The target is the vanillate O-demethylase ferredoxin subunit from Pseudomonadota.

Target sequence: MHTPAPAAALPATEQAFELVLARSQIRLPVEPGESMADVLQLAGIAIDTLCEQGVCGTCATRWLAGAPDHRDSCLSAEEQATHVAVCCARSHGPTLTLDL

Starting nanobody, numbered sequentially along the chain: QVQLVESGGGLVQAGGSLRLSCAVSGRTRPLQAMGWFRQAPGKEREFVAGINRSGDTTYVADSAKGRFTISRDNAKNSVYLQMDSLKPEDTALYYCAATIAEFLSGNIPAKYFAYWGQGTQVTVSS

Here is the predicted structure of the unmutated complex.
């Protein structure tokens, strides 16, 4: 599998972080190597995915707090202010709060 | 892959006690919570009790509060449900379940649990 990830050279480490789902009132650890979309689906949260590569925008999800590490190529800067592509994005901080 | 195996179900007279056990095995990412659900014929599956990873926080449904106690033994990779003062309305198929989610409050919907056992029947006669 060839990964078209935004980093041409992969980071030495990926930081684990925690999703906080504001409406569901649960927390979901996202470990290094896991996508937010996969973790959400494993927790029974319905997420639309199509490409899972951050290019189609299908997985865009509203975020409410935190510092998203946007890695998509489909959301404008304006869209990124309120939404994050959960199939590819991570978090710069220890938590990221989603409107889910 | 995670496997959950329940045991300890059976037939008991009202007022009696049962202890359910759930053995956890297989390769897992850390499970943040485990719990017990039950389903009586013709009813939706309902939350009974839950316990966090460390075992220091427990959640018990109002219908079971004061009568049921959930506990865990991490050395044995097991979770237990002690059921006291059993009533005929406790008759149900009891499921052990596990989730990667950490709960912030209260009763936890079954949809957040990815891993389920096969269930063990509890029947309480009057």
């Amino acid at each position: 599998m060839h990964t078209p990830a935004p980093a041409a050279a992969l980071p030495a480490t990926e930081q684990a972080f925690e999703l906080v789902l504001a409406r569901s009132q649960i927390r979901l650890p996202v470990e290094p190597g896991e996508s937010m979309a996969d973790v959400l689906q494993l927790a029974g949260i319905a997420i639309d995915t199509l490409c899972e590569q951050g290019v189609c925008g299908t997985c865009a999800t509203r975020w409410l707090a935190g510092a998203p590490d946007h890695r998509d190529s489909c959301l404008s800067a304006e869209e990124q202010a309120t939404h994050v592509a959960v199939c590819c994005a991570r978090s710069h901080g220890p938590t990221l709060t989603l409107d889910l | 892959q995670v496997q959950l195996v329940e045991s300890g179900g059976g037939l008991v007279q009202a007022g009696g006690s049962l202890r359910l056990s759930c053995a956890v095995s297989g390769r897992t990412r850390p499970l943040q919570a485990m719990g017990w659900f039950r389903q009586a014929p013709g009813k939706e599956r309902e939350f009974v009790a839950g316990i966090n990873r460390s075992g220091d926080t427990t959640y018990v449904a109002d219908s079971a509060k004061g009568r049921f106690t959930i506990s865990r033994d991490n050395a044995k990779n097991s979770v237990y449900l002690q059921m006291d003062s059993l009533k005929p309305e406790d008759t149900a198929l009891y499921y052990c379940a596990a989730t990667i989610a950490e709960f912030l409050s209260g009763n936890i919907p079954a949809k957040y649990f990815a891993y389920w056992g096969q269930g063990t029947q509890v029947t309480v006669s009057s």

Every structure and every effect on binding here is a computer prediction, not a measurement.

Is the design with Ala101Pro and Lys111Val affinity-enhancing, affinity-reducing or neutral?

Prediction: Strongly affinity-reducing. In the starting binder's CDR3, Ala101 rests against target Ile26, while Lys111 grazes target Ala43 and Gly44. The new design cannot be placed reliably on the target. Proline may distort the loop, but either change could be responsible.

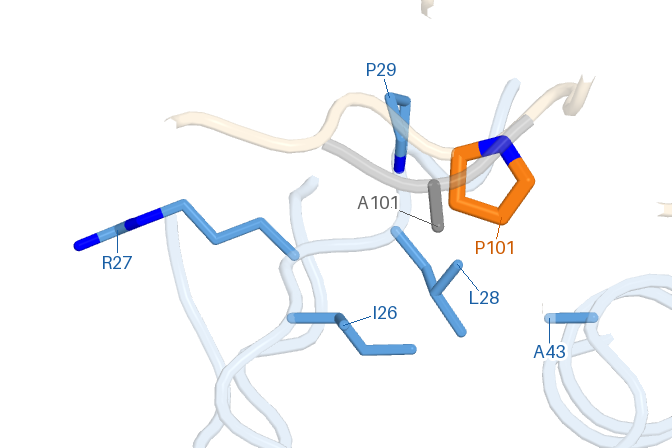
Ala101Pro, overlaid on the earlier pose near target Ile26 and Leu28, with the old side chain gray, the new one orange and target residues blue. Only one of the repeated predictions is pictured each time, with dashes for its possible hydrogen bonds; some don't hold up in repeat predictions, and the text doesn't count them.

How does a design with Leu104Trp and Ala114Leu compare with the current lead?

Prediction: It falls far short, with no dependable binding mode. In the lead, binder Leu104 lies against target Gln25 and Arg27 and forms a backbone hydrogen bond with Gln25, while binder Ala114 meets target Leu42. Both replacements are larger, so crowding is plausible.

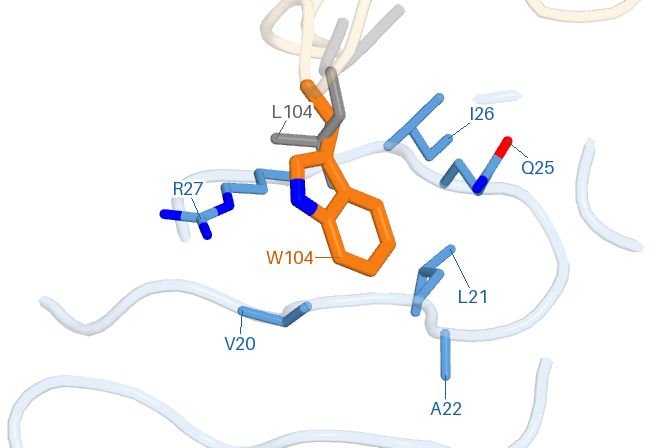
Leu104Trp beside target Gln25, Ile26 and Arg27.

Do Arg29Pro and Ile100Val reduce affinity for the target?

Prediction: Yes, affinity seems to fall sharply. Arg29, in the binder's CDR1, forms a salt bridge with target Glu34 and a hydrogen bond to the backbone of target Pro29. Binder Ile100 sits against the target's hydrophobic Leu28, Val39 and Leu42. Proline can make neither polar bond and valine offers less surface, but with the pose uncertain, their effects cannot be separated.

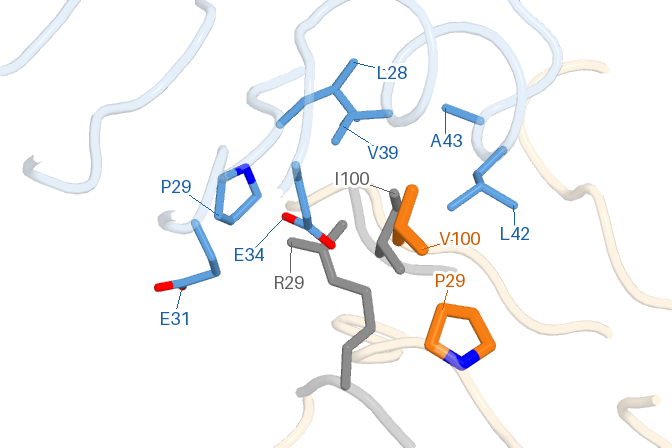
Ile100Val and Arg29Pro near target Leu28, Pro29, Glu34, Val39 and Leu42.

How would Phe103Tyr and Tyr112Asp change engagement with the target?

Prediction: They weaken it greatly, leaving no convincing pose. Both original CDR3 rings contact target Ile26, and Tyr112 also meets target Ile45 and hydrogen-bonds to Ser24. Aspartate's charge probably suits these isoleucines poorly, though the new hydroxyl at binder position 103 could also contribute.

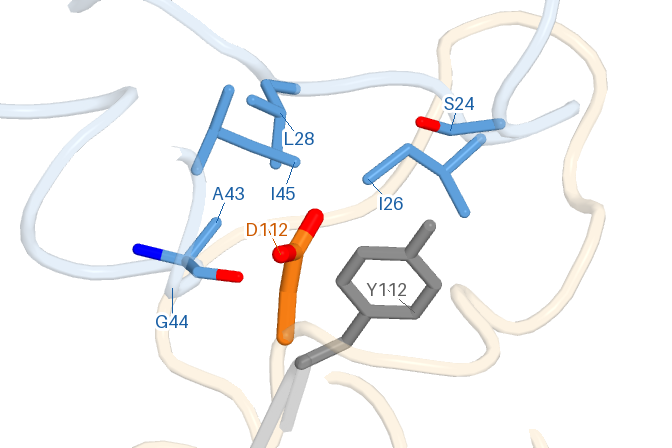
Tyr112Asp, overlaid on the earlier pose near target Ser24, Ile26 and Ile45.

If we introduce Lys111Asn, does binding go down?

Prediction: No, it goes up. Where lysine only brushed the target, the asparagine amide hydrogen-bonds to the backbone of target Gly44, possibly steadying CDR3. Binder Ala101 also gains contact with target Leu28, and binder Leu104 with target Ile26. This design becomes the current lead.

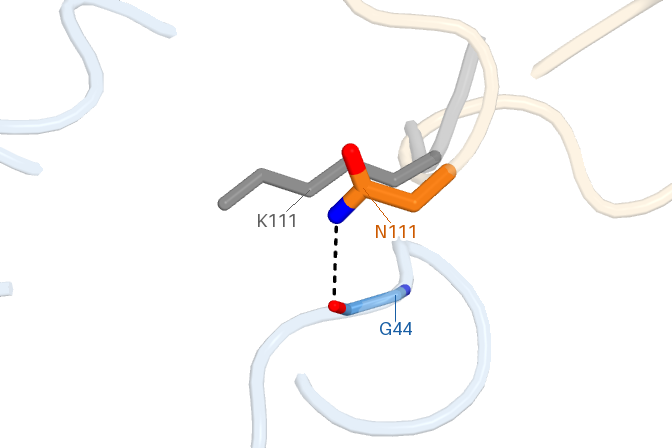
Lys111Asn beside target Gly44.

What is the binding outcome of Gln32Ile with Leu104His?

Prediction: A large reduction, with no reliable placement on the target. In the lead, CDR1 residue Gln32 touches target Pro29, and Leu104 covers target Gln25, Ile26 and Arg27. A polar, flat histidine may fit that strand poorly, although the isoleucine's part is unknown.

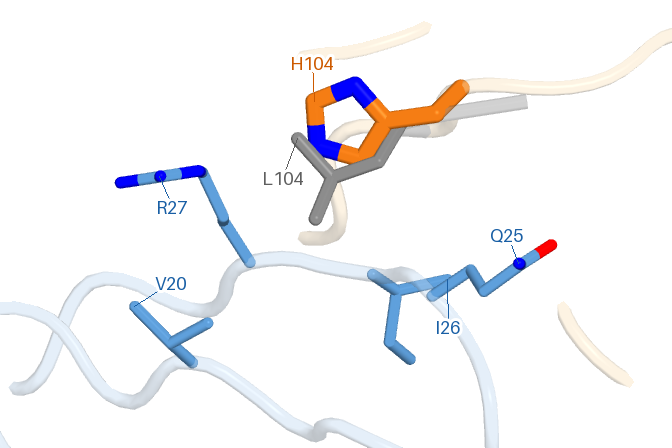
Leu104His beside target Gln25, Ile26 and Arg27.

Would you class Gln32Leu with Pro109Arg as affinity-enhancing, affinity-reducing or neutral?

Prediction: Strongly affinity-enhancing. Binder position 32 loses its contact with target Pro29, and CDR3 position 109 has no lasting target contact before or after. Binder Tyr112 also loses a hydrogen bond to target Ser24, though it has one to that residue's backbone in the new design. These contacts do not explain the gain, and neither change can be credited alone. Both join Asn111 in the current lead.

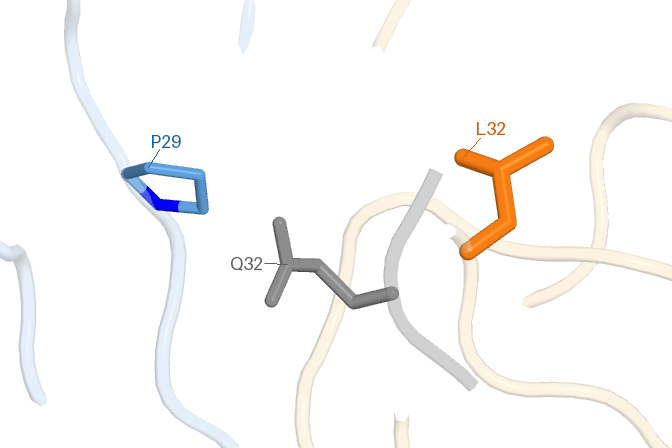
Gln32Leu near target Pro29.

Where does a design with Asn111Arg and Tyr112Trp stand against the current lead?

Prediction: It matches the lead closely. Arginine keeps the hydrogen bond to the backbone of target Gly44. Tryptophan lies against target Ser24 and Ile26, but lacks tyrosine's bond to the Ser24 backbone and its contact with Ile45. The larger ring may make up for those losses. Neither change is kept.

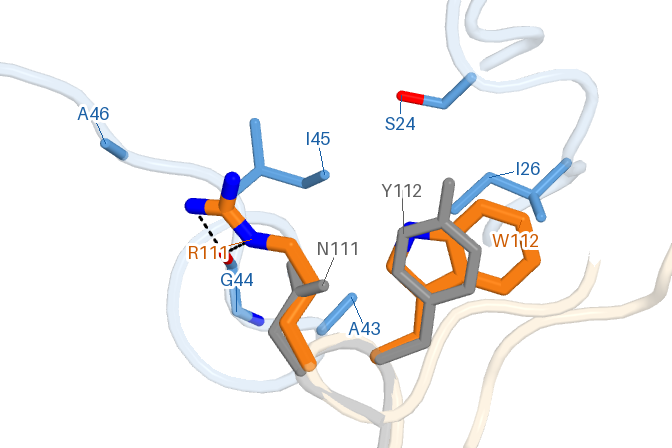
Tyr112Trp and Asn111Arg near target Ser24, Ile26, Gly44 and Ile45.

Does Tyr115Arg reduce the binder's affinity?

Prediction: Yes, affinity seems to decrease. Tyr115, at the end of CDR3, just reaches target Leu42, whereas arginine makes no stable contact. Neighboring Ala114 loses its hold on Leu42 too, suggesting that the tyrosine helps position this end of the loop.

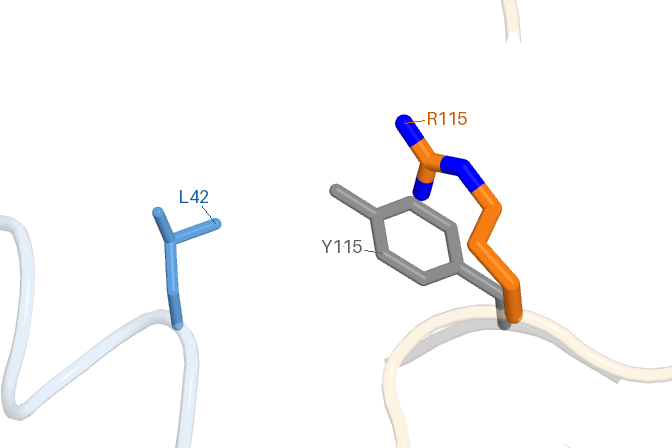
Tyr115Arg near target Leu42.

How would Asn111Arg alone change engagement?

Prediction: It leaves engagement about the same. The hydrogen bond to the backbone of target Gly44 persists, and binder Phe103 picks up contact with target Ile26. Since asparagine and arginine both make this bond and the starting lysine does not, the bond may matter more than charge. The lead keeps Asn111.

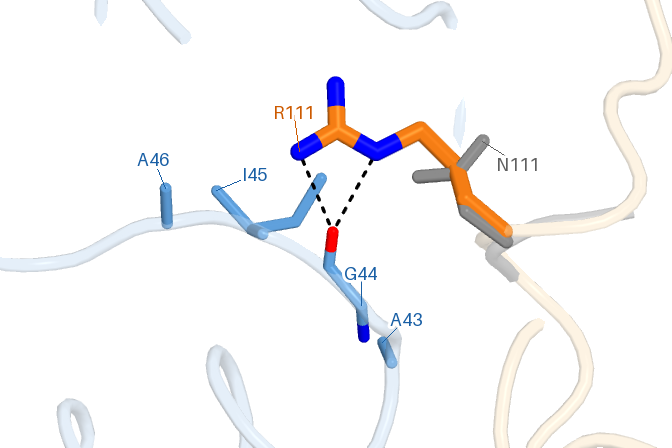
Asn111Arg near target Ala43, Gly44 and Ile45.

If we introduce Ala101Met and Leu104Met, does binding go down?

Prediction: Yes, it drops steeply, and no trustworthy pose emerges. Both original residues contact target Ile26, with Leu104 also spanning Gln25 and Arg27. Methionine is hydrophobic too, so its length or flexibility may be the problem at either position.

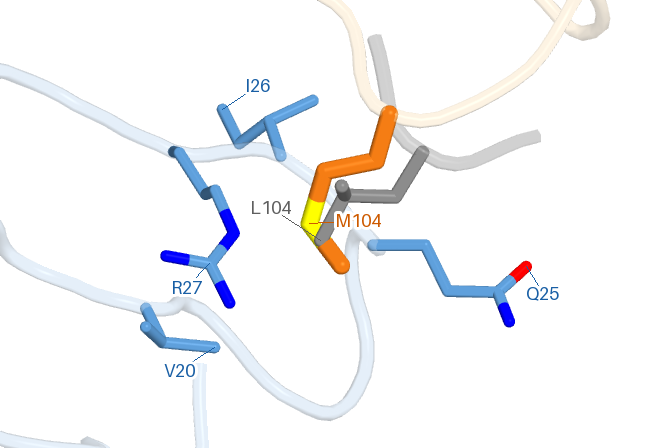
Leu104Met beside target Gln25, Ile26 and Arg27.

What does Leu104Ala do to binding?

Prediction: It brings a large reduction. Alanine retains the backbone hydrogen bond and contact with target Gln25, but no longer reaches Ile26 or Arg27. This single change suggests that leucine's side chain supplies packing that the backbone bond cannot replace.

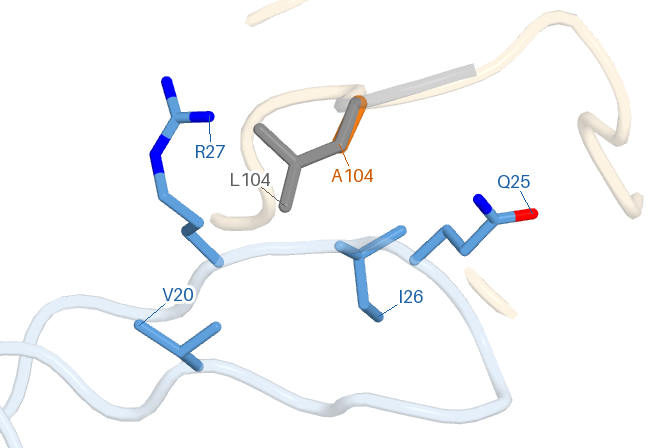
Leu104Ala beside target Gln25, Ile26 and Arg27.

Is Leu104Gln affinity-enhancing, affinity-reducing or neutral?

Prediction: Affinity-reducing, though less so than alanine. Glutamine preserves the backbone bond and touches target Gln25, Ile26 and Arg27, just as leucine does. Reach alone therefore seems insufficient, and a branched, nonpolar side chain probably fits this surface better than an amide.

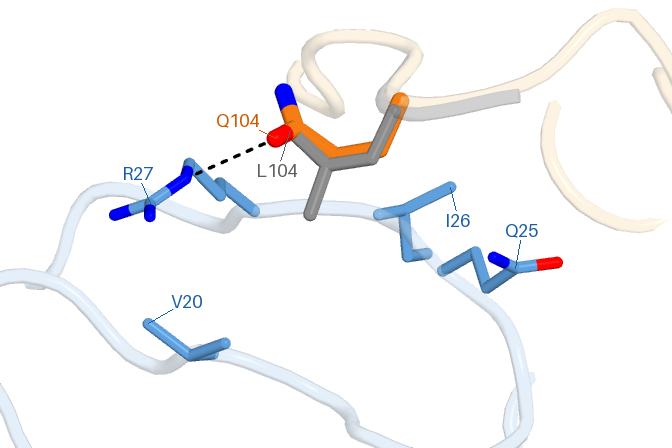
Leu104Gln beside target Gln25, Ile26 and Arg27.

How does Ser105Gln compare with the current lead?

Prediction: It falls short. Both serine and glutamine at this CDR3 position lean on target Gln25. The longer side chain gains no new partner and may be harder to accommodate, though the contacts show no clear cause.

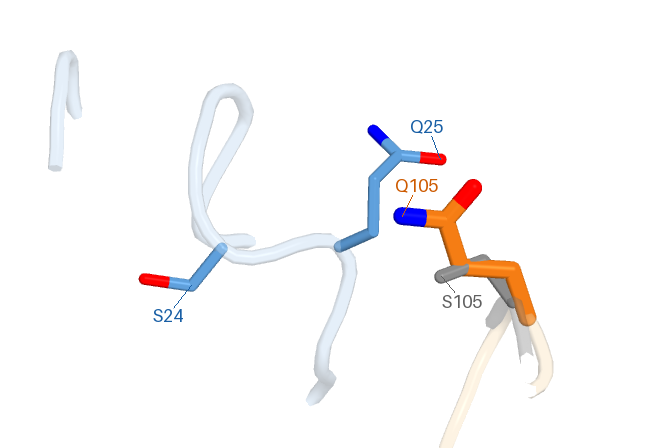
Ser105Gln near target Ser24 and Gln25.

Does Ala114Phe lower affinity for the target?

Prediction: Yes, affinity seems to decline. Phenylalanine keeps alanine's contact with target Leu42, and binder Phe103 gains one with target Ile26. No lost contact accounts for the result, but a bulky ring may sit awkwardly against the target's helix where a methyl group fits.

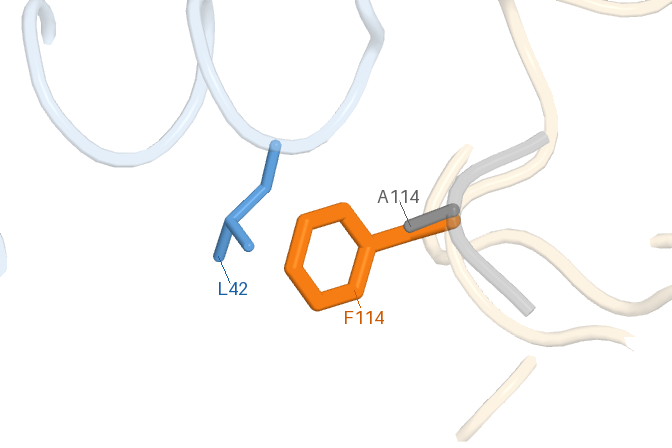
Ala114Phe beside target Leu42.

How would Ser105Arg affect engagement?

Prediction: It weakens engagement greatly. Arginine keeps serine's contact with target Gln25 and even adds a hydrogen bond to it. Taken with the glutamine result, this suggests that long side chains carry a cost here that an extra bond does not repay.

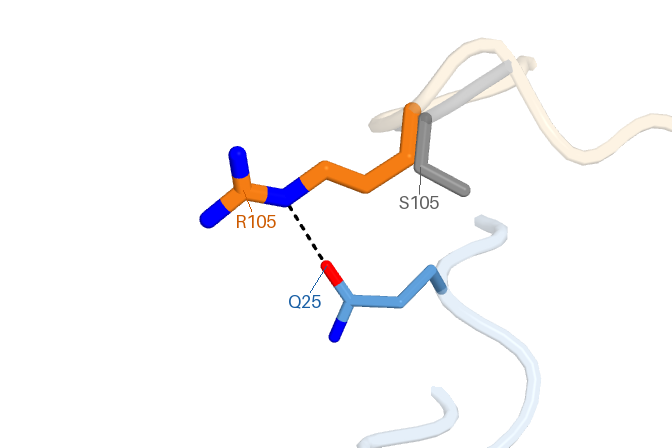
Ser105Arg beside target Gln25.

If we introduce Ile100Thr, does binding go down?

Prediction: Yes, it drops. The smaller, more polar threonine still touches target Leu42 but loses Leu28 and Val39, probably leaving that hydrophobic patch poorly filled. The salt bridge between binder Arg29 and target Glu34 also disappears.

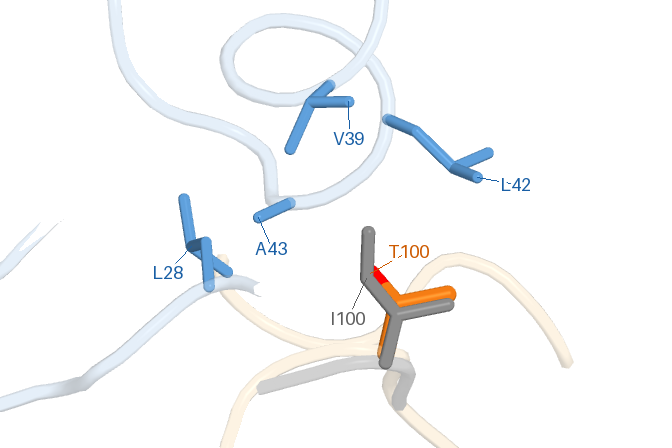
Ile100Thr near target Leu28, Val39 and Leu42.

The best design overall carries Gln32Leu, Pro109Arg and Lys111Asn. It is predicted to bind far better than the starting nanobody, with moderate confidence in the modelled interface.

Final sequence: QVQLVESGGGLVQAGGSLRLSCAVSGRTRPLLAMGWFRQAPGKEREFVAGINRSGDTTYVADSAKGRFTISRDNAKNSVYLQMDSLKPEDTALYYCAATIAEFLSGNIRANYFAYWGQGTQVTVSS

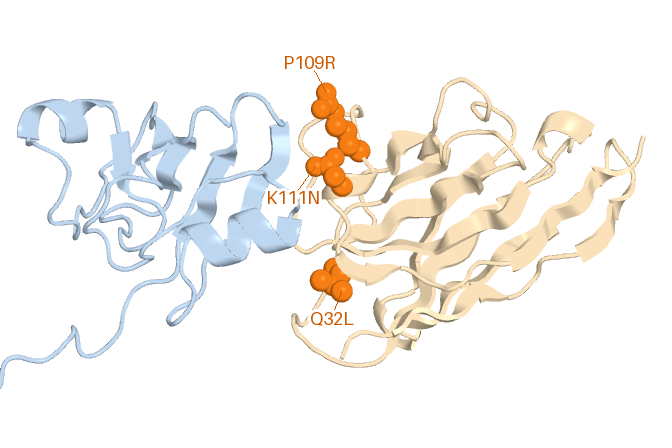
The final complex, with the target pale blue, the binder pale orange and side chains that differ from the start as orange spheres.

The predictions favor a CDR3 that follows the target's Gln25 to Arg27 strand, held by backbone hydrogen bonds from binder Glu102 and Leu104. Leucine is preferred at binder position 104, and isoleucine at 100, where it fills the patch formed by target Leu28, Val39 and Leu42. Small residues do best at 105 and 114, and Ala101 stays close against target Ile26.

Around this core, the models favor an aromatic ring at binder position 112, tyrosine at 115, and asparagine or arginine at 111 to bond with the backbone of target Gly44. In the final model, binder Arg29 pairs with target Glu31 and Glu34, and CDR2 residue Arg53 rests on target Pro29. Binder Leu32 and Arg109 are favored as a pair, despite making no steady target contact.

The predictions argue against smaller or more polar side chains at binder positions 100 and 104, bulk at 105 and 114, and arginine at 115. Proline at 29 or 101 and aspartate at 112 are also suspect, though each appears only alongside another change.